# Editing an antibody Fv against a CBS domain-containing protein

The target, a CBS domain-containing protein from Rhodanobacteraceae: MQVHKLCTHQVVSVSPAASVTEAARLMRQRHVGMLVVVEQPNGERIPVGVLTDRDIVIQVVAPEVPCAQLRVDEVMTRDPATCSHDELLLDAVARMRTHGVRRLPVLNAKGGLCGLLSLDDIYGALGVYLQEMSRALVRGQVREMEARP

The starting Fv, numbered sequentially along each chain: VH: EVQLQESGPSLVKPSQTLSLTCSVTGDSISSNFWSWIRKFPGNKLEYMGYIFNDGNRDYHPSLKSRISITRDTSKNQYYLQLNSVTTEDTATYYCARLFLDYWGQGTSVTVSS VL: DIVLTQSPATLSVTPGDSVSLSCRASQSVENNFHWYQQKSHESPRLLIKYASVSLSGIPSRFSGSGSGTDFTLSINSVETEDFGMYFCQQTKESPSTFGGGTKLEIK

Predicted structure:
């Protein structure tokens, strides 16, 4: 199964030149805890970082740094782990484990941001499979009982 | 410090293939996006395309039928091939990191009989 | 394709003068707009990204402004090392395009 079949295709992103305040407002408005930080060197949105609400809490709020003039590129995690849209899902999950992340930005054939793969979406898909396998097992047991050796 | 250096022929005949090499030091070719840009006589700059992750590429639409950008991660080099050149391909060719924050010195290429 | 028109084509100034270079886009590029300097026999150097963000190591006398279609590079108190070509670039849409340049030269 390839990554593009399971990832979210609408990804909330922000400029590295945006203020941390603007980023926090965007997180609140779009109901997300993470933004992909993108630059646009030739029409494509290229991931250069990620910014989480935890990054803001730990690096800005807790140390009481004035955030009004602080830019996203001063707080973001640079060079995020990513995956390709046509990569095997299991390889992408292994990369999440290796880098200790729950989400990976997904890149198209031009290297542009085209999606976001999350463990939550993967768990949801696995839950559906487990439910269908359980239903198949019950149906087989019912058929055996009805046939009565 | 990141450094880029172009190398290749300075003269190419029409209809031949222009082949250039960019040697990169101070950064790994496999970890970034790497571009080719050219400057025509008269100071016109043209963004030609880039290569990144596992050899994925994007090219200027007008060049797509005759351009190829490739790389060799073991040599930390990437390459430009431009097929079927004409005198209109006479330019100074630069390699650069995708965000154009690091550039090579440029190499002048003349296409002439 | 988005056409960038730089004006004037040539600026002749005395060191110490303050100058402004203009670049106009044929359609809005928002802030996906950058300025480069190229001195004789050198490669281009990125000065300003995203209309107004100076790169590290760029003298404070350089500043950028504008958004949408009209952009300006300002040089306060030109120094002799500033003479050369200046190019604008848009990156909003593929293919990325450059302006024709403004030559800054000594009067």
């Amino acid at each position: 199964m390839q990554v593009h079949k399971l990832c979210t295709h609408q990804v909330v992103s922000v400029s590295p030149a945006a203020s941390v305040t603007e980023a926090a407002r965007l997180m609140r408005q779009r109901h997300v805890g993470m933004l992909v930080v993108v630059e646009q060197p030739n029409g494509e949105r290229i991931p250069v970082g990620v910014l989480t609400d935890r990054d803001i809490v730990i690096q800005v709020v807790a140390p009481e740094v004035p955030c009004a003039q602080l830019r996203v590129d001063e707080v973001m995690t640079r060079d995020p782990a990513t995956c390709s849209h046509d990569e095997l899902l299991l390889d992408a999950v292994a990369r999440m484990r290796t880098h200790g992340v729950r989400r990976l930005p997904v890149l198209n054939a031009k290297g542009g941001l085209c999606g976001l793969l999350s463990l939550d979406d993967i768990y949801g898909a696995l839950g559906v499979y487990l439910q269908e396998m359980s239903r198949a097992l019950v149906r087989g047991q019912v058929r055996e009982m009805e046939a009565r050796p | 410090e990141v450094q880029l250096q172009e190398s290749g022929p300075s003269l190419v005949k029409p209809s031949q293939t222009l082949s250039l090499t960019c040697s990169v030091t101070g950064d790994s070719i496999s970890s970034n996006f790497w571009s080719w840009i050219r400057k025509f006589p008269g100071n016109k700059l043209e963004y030609m395309g880039y290569i990144f992750n596992d050899g994925n590429r994007d090219y200027h639409p007008s060049l797509k039928s005759r351009i190829s950008i490739t790389r060799d991660t073991s040599k930390n080099q990437y390459y430009l091939q431009l097929n079927s050149v004409t005198t209109e391909d006479t330019a100074t060719y630069y390699c650069a990191r995708l965000f154009l924050d690091y550039w090579g010195q440029g190499t002048s290429v003349t296409v002439s009989s | 394709d988005i056409v960038l028109t730089q004006s004037p084509a040539t600026l002749s100034v005395t060191p110490g003068d303050s100058v402004s270079l203009s670049c106009r886009a044929s359609q809005s590029v928002e802030n996906n707009f950058h300025w480069y300097q190229q001195k004789s026999h050198e490669s281009p150097r990125l000065l300003i990204k995203y209309a107004s963000v100076s790169l590290s190591g760029i003298p404070s006398r350089f500043s950028g402004s504008g958004s949408g279609t009209d952009f300006t590079l300002s040089i306060n108190s030109v120094e002799t090392e500033d003479f050369g070509m200046y190019f604008c670039q848009q990156t909003k849409e593929s293919p990325s395009t450059f302006g024709g340049g403004t030559k800054l030269e000594i009067k």

All structures and changes in binding here come from computation, not experiment.

## Light-chain T91I

T91I ranks far worse than the starting design. In CDR-L3, Thr91 rests on target Pro41 and hydrogen-bonds to the backbones of Gln40 and Gly43. With isoleucine, the complex cannot be modelled reliably. Both side chains are branched, but isoleucine is larger and lacks the hydroxyl, which probably matters so near the target's backbone.

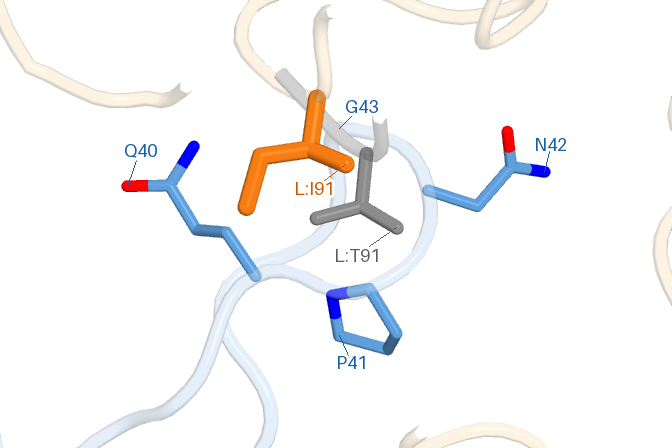
Light-chain T91I beside target Gln40 to Gly43, with the old side chain gray, the new one orange and target residues blue. These views use one predicted model apiece and draw its polar contacts as dashes; the text counts only contacts that most of the models share.

## Heavy-chain F52I + N53M

This CDR-H2 pair ranks about level with the starting design. Ile52 keeps phenylalanine's contacts with target Lys110 and Gly111 but gives up Ala109. Asn53 only grazes target Leu107, and methionine finds no lasting partner.

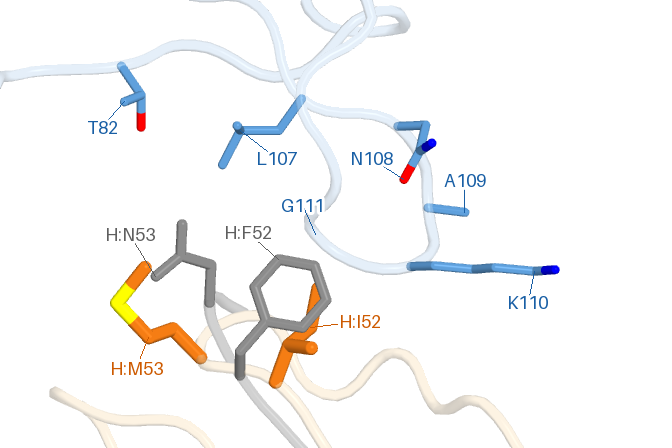
Heavy-chain F52I + N53M near target Leu107 to Gly111.

## Heavy-chain L98M

L98M is predicted to leave binding about unchanged. Methionine, another hydrophobic side chain, takes over leucine's contact from CDR-H3 to target Pro41. Heavy-chain Asn56 gains hydrogen bonds to the backbones of target Asn108 and Ala109, without evident benefit.

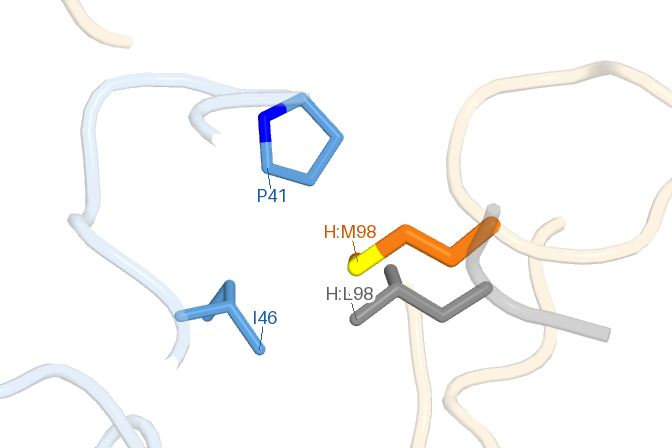
Heavy-chain L98M beside target Pro41 and Ile46.

## Heavy-chain N53S

N53S scores below the starting design. Serine loses asparagine's faint contact with target Leu107, while heavy-chain Asn56 picks up target Ala109. The same faint contact disappears harmlessly in the Met53 variant, so the contacts do not explain this drop.

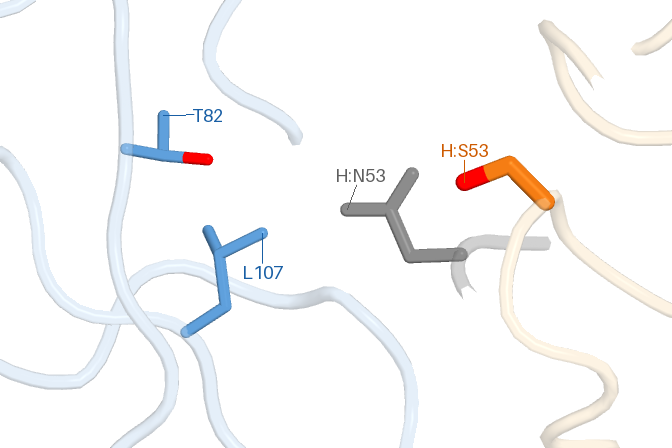
Heavy-chain N53S near target Thr82 and Leu107.

## Heavy-chain Y50V + light-chain S96R

Together these edits are expected to hurt greatly. Tyr50, in CDR-H2, lies against target Lys110 and hydrogen-bonds to its backbone. Ser96, in CDR-L3, touches target Asn42 and binds it through a backbone hydrogen bond. The variant has no trustworthy bound structure, and either the lost tyrosine or the bulky arginine could be responsible.

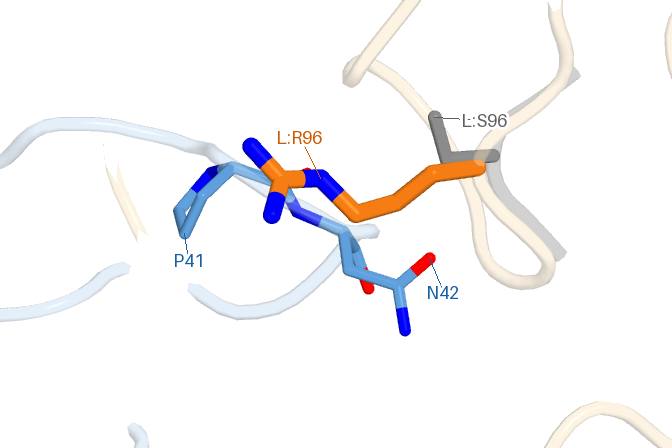
Light-chain S96R, laid onto the earlier design's pose, beside target Pro41 and Asn42.

## Heavy-chain R57K

R57K scores about even with the starting design. Arg57, in CDR-H2, only brushes target Ala109 and Lys110. Lysine keeps the positive charge and forms a backbone-to-backbone hydrogen bond with Ala109.

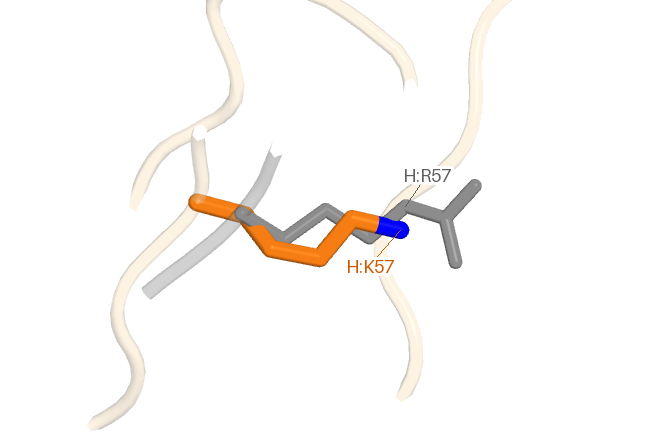
Heavy-chain R57K, with no target residue close enough to draw.

## Heavy-chain R57Y

R57Y ranks better than the starting design and becomes the current lead. Tyrosine makes the same backbone bond to target Ala109 as lysine, so that bond alone cannot explain the gain. Heavy-chain Phe52 now reaches target Leu107, suggesting that the loop settles differently. Removing a positive charge near target Lys110 may also help.

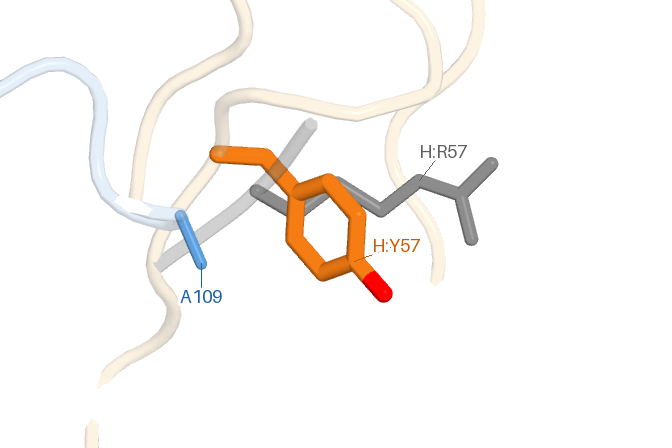
Heavy-chain R57Y beside target Ala109.

## Heavy-chain F33Y + N56T

The pair is predicted to bind better than the current lead, and both edits are carried forward. In CDR-H1, Tyr33 keeps the ring's contacts with target Ile46 and Gly111 and adds a hydrogen bond to the Gly111 backbone. Thr56 trades asparagine's bond to the target Asn108 backbone, and its Gly111 contact, for packing against Lys110. The added tyrosine hydroxyl is a plausible contributor, but neither edit is tested alone.

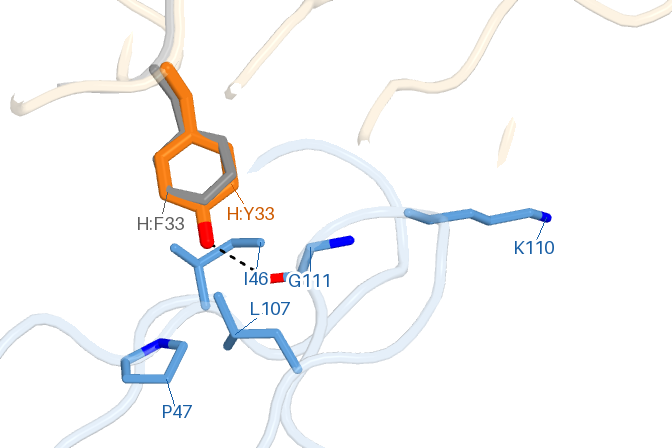
Heavy-chain F33Y near target Ile46, Lys110 and Gly111.

## Heavy-chain Y57D + light-chain S96R

This combination scores far below the current lead. No dependable complex emerges, so the fate of Tyr57's bond to target Ala109 and Ser96's bond to target Asn42 is unknown. Both trials containing Arg96 end this way, hinting at crowding near Asn42, though each includes another edit.

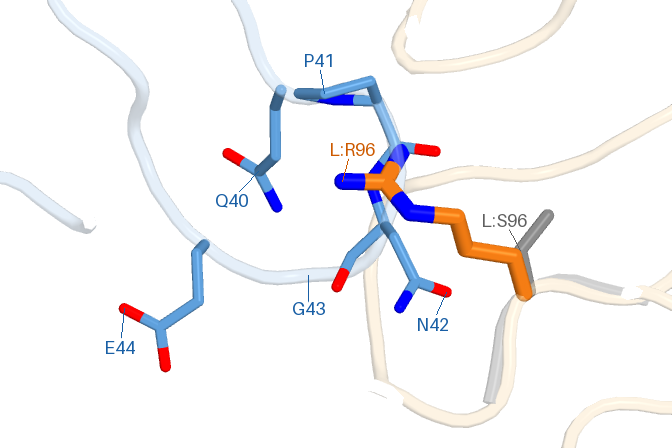
Light-chain S96R, laid onto the earlier design's pose, beside target Gln40 to Glu44.

## Heavy-chain L98D

L98D is predicted to bind far worse than the current lead. Leucine covers target Pro41 and Ile46, whereas aspartate holds on to neither. Hydrogen bonds from heavy-chain Tyr57 to target Ala109 and from light-chain Tyr50 to target Glu39 also vanish. Since methionine is tolerated, this site appears to need hydrophobic bulk: a carboxylate would shed water here with little in return.

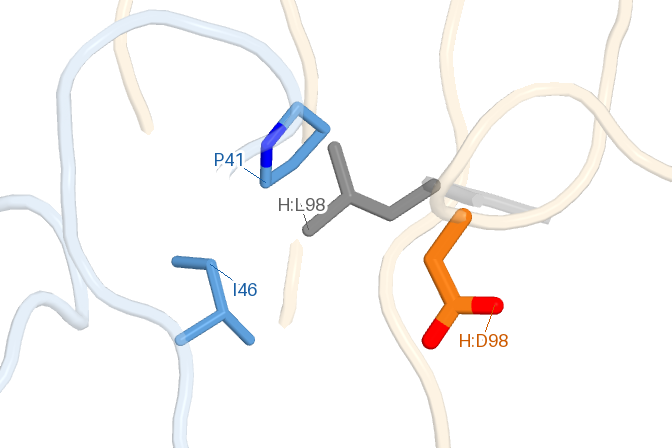
Heavy-chain L98D beside target Pro41 and Ile46.

## Heavy-chain D58Y + light-chain N32F + V53E

These edits rank better, and all three pass into the current lead. In CDR-H2, Tyr58 gives up aspartate's salt bridge with target Lys110 but lies against both that residue and Asn42. In CDR-L1, Phe32 keeps asparagine's contact with target Gln40. Glu53, in CDR-L2, just skims target Ala17, as valine does. Light-chain Lys49 also gains a salt bridge with target Glu39. Broader aromatic packing may contribute, but the credit cannot be divided.

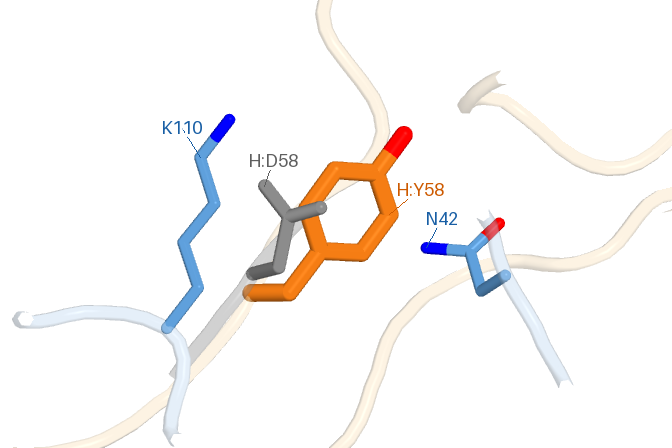
Heavy-chain D58Y beside target Asn42 and Lys110.

## Heavy-chain G55R

G55R is expected neither to help nor to hurt much, and is not kept. Glycine, in CDR-H2, has only a glancing contact with target Ala109. Arginine also brushes target Asp86, but the opposite charges form no salt bridge.

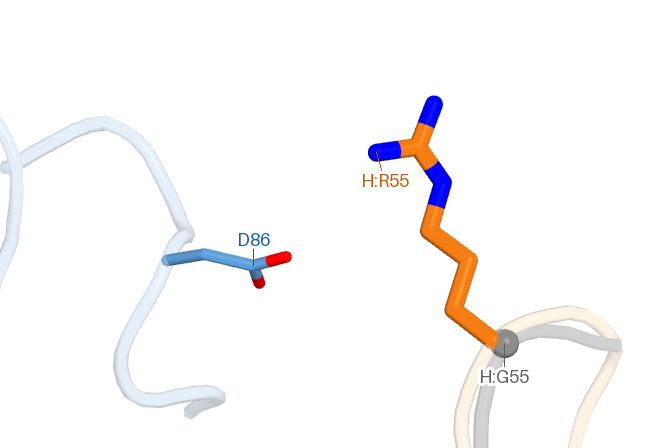
Heavy-chain G55R near target Asp86.

## Heavy-chain F52L + F99W + light-chain S94A

The trio ranks alongside the current lead, which stays in place. Leu52 loses target Leu107 and only skims Lys110 and Gly111. In CDR-H3, Trp99 meets the same target residues as phenylalanine: Glu39, Pro41, Ile46 and Val48. In CDR-L3, Ala94 retains serine's contact with target Asn42. Heavy-chain Tyr33 loses its hold on target Gly111, and heavy-chain Tyr50 its packing against Lys110, so gains and losses may be cancelling.

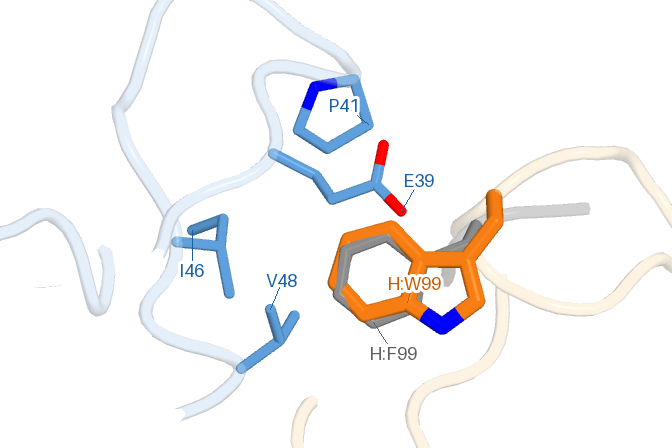
Heavy-chain F99W among target Glu39, Pro41, Ile46 and Val48.

## Heavy-chain L98S + light-chain F32D

This pair ranks far worse than the current lead. Ser98 loses target Ile46 and hardly reaches Pro41, while Asp32 replaces ring packing with a hydrogen bond to target Gln40. Nearby heavy-chain rings shift: Tyr33 moves from target Gly111 to Pro41, and Phe52 gains target Ile46 as Phe99 loses it. The result fits a need for hydrophobic bulk at 98, although Asp32 may share the blame.

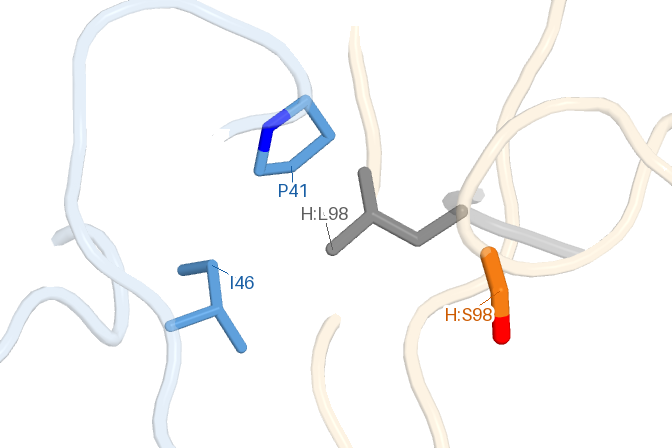
Heavy-chain L98S beside target Pro41 and Ile46.

## Light-chain S94R

S94R is expected to hurt severely. Serine touches only target Asn42, whereas arginine extends to Gly43, Glu44 and Lys110, forming a salt bridge with Glu44. It also brings positive charge close to Lys110, and heavy-chain Phe52 loses target Leu107. Repulsion and crowding probably outweigh the new bridge.

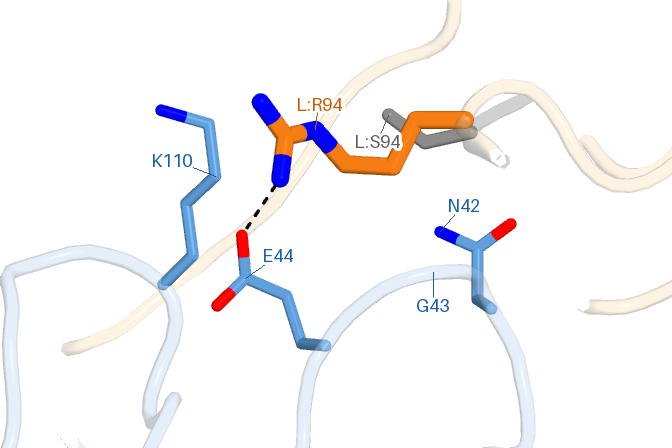
Light-chain S94R among target Asn42, Gly43, Glu44 and Lys110.

## Heavy-chain Y50E

Y50E scores far below the current lead. Glutamate might seem a natural partner for target Lys110, yet it loses tyrosine's packing and backbone bond there and merely grazes Asn42. Heavy-chain Tyr57 and Tyr58 lose their target contacts too, although light-chain Ser94 gains a bond to the Asn42 backbone. Tyr50 seems to support this whole patch, consistent with the poor showing of the Val50 variant.

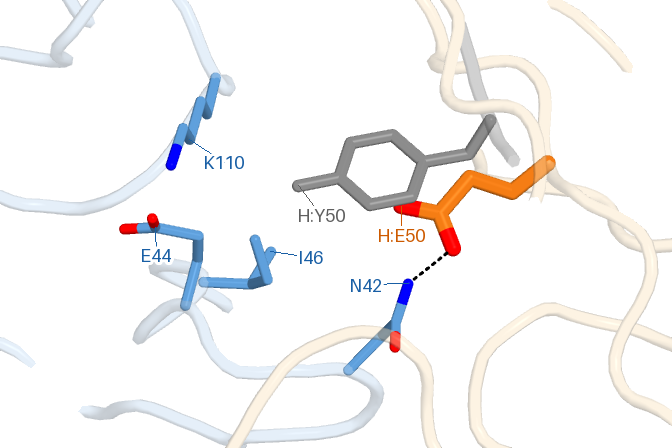
Heavy-chain Y50E near target Asn42 and Lys110.

## Heavy-chain T56I + light-chain S94A

Predicted binding is about the same with this pair, so it is not adopted. Ile56 keeps threonine's contact with target Lys110 and adds Leu107, while Ala94 again preserves the contact with target Asn42. The serine hydroxyl at 94 looks dispensable.

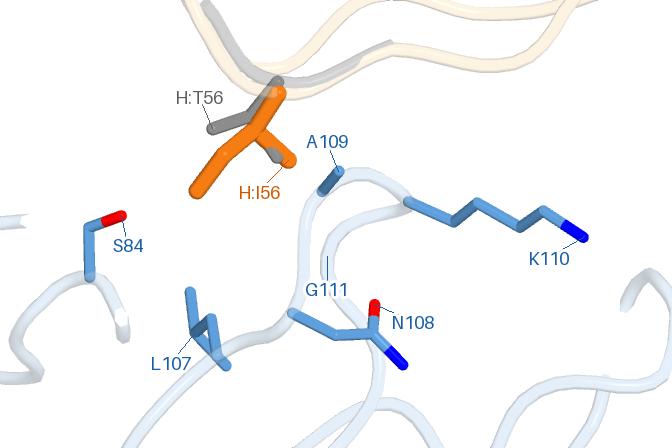
Heavy-chain T56I near target Leu107 to Gly111.

## The final design and what the target wants

The best design carries heavy-chain F33Y + N56T + R57Y + D58Y and light-chain N32F + V53E. It ranks far better than the start, with a confidently modelled interface.

Final sequence: VH: EVQLQESGPSLVKPSQTLSLTCSVTGDSISSNYWSWIRKFPGNKLEYMGYIFNDGTYYYHPSLKSRISITRDTSKNQYYLQLNSVTTEDTATYYCARLFLDYWGQGTSVTVSS VL: DIVLTQSPATLSVTPGDSVSLSCRASQSVENFFHWYQQKSHESPRLLIKYASESLSGIPSRFSGSGSGTDFTLSINSVETEDFGMYFCQQTKESPSTFGGGTKLEIK

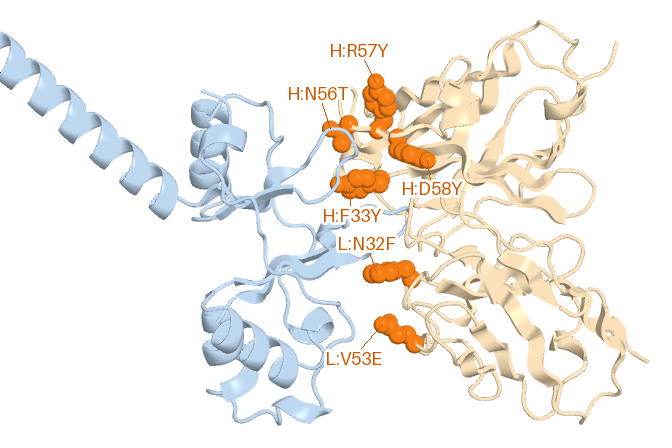
The final complex, with the target pale blue, the binder pale orange and side chains that differ from the start as orange spheres.

The predictions favor a binder that grips two target loops and the hydrophobic patch between them. Along target Glu39 to Gly43, keep light-chain Tyr50 and Thr91 for hydrogen bonding and small residues at light-chain 94 and, less certainly, 96. Light-chain Phe32 and Lys49 complete this side in the final model.

Over target Pro41, Ile46 and Val48, the predictions favor leucine or methionine at heavy-chain 98, with an aromatic ring at 99. Around target Leu107 to Gly111, they favor heavy-chain tyrosines at 50 and 57 and, as parts of combined edits, at 33 and 58. Heavy-chain 52, 55 and 56 appear more tolerant.

Avoid isoleucine at light-chain 91, arginine at light-chain 94 or probably 96, serine at heavy-chain 53, short polar residues at heavy-chain 98, and replacing heavy-chain Tyr50. Close packing and hydrogen bonds to the target's backbone appear to count for more in these models than simply matching its charges.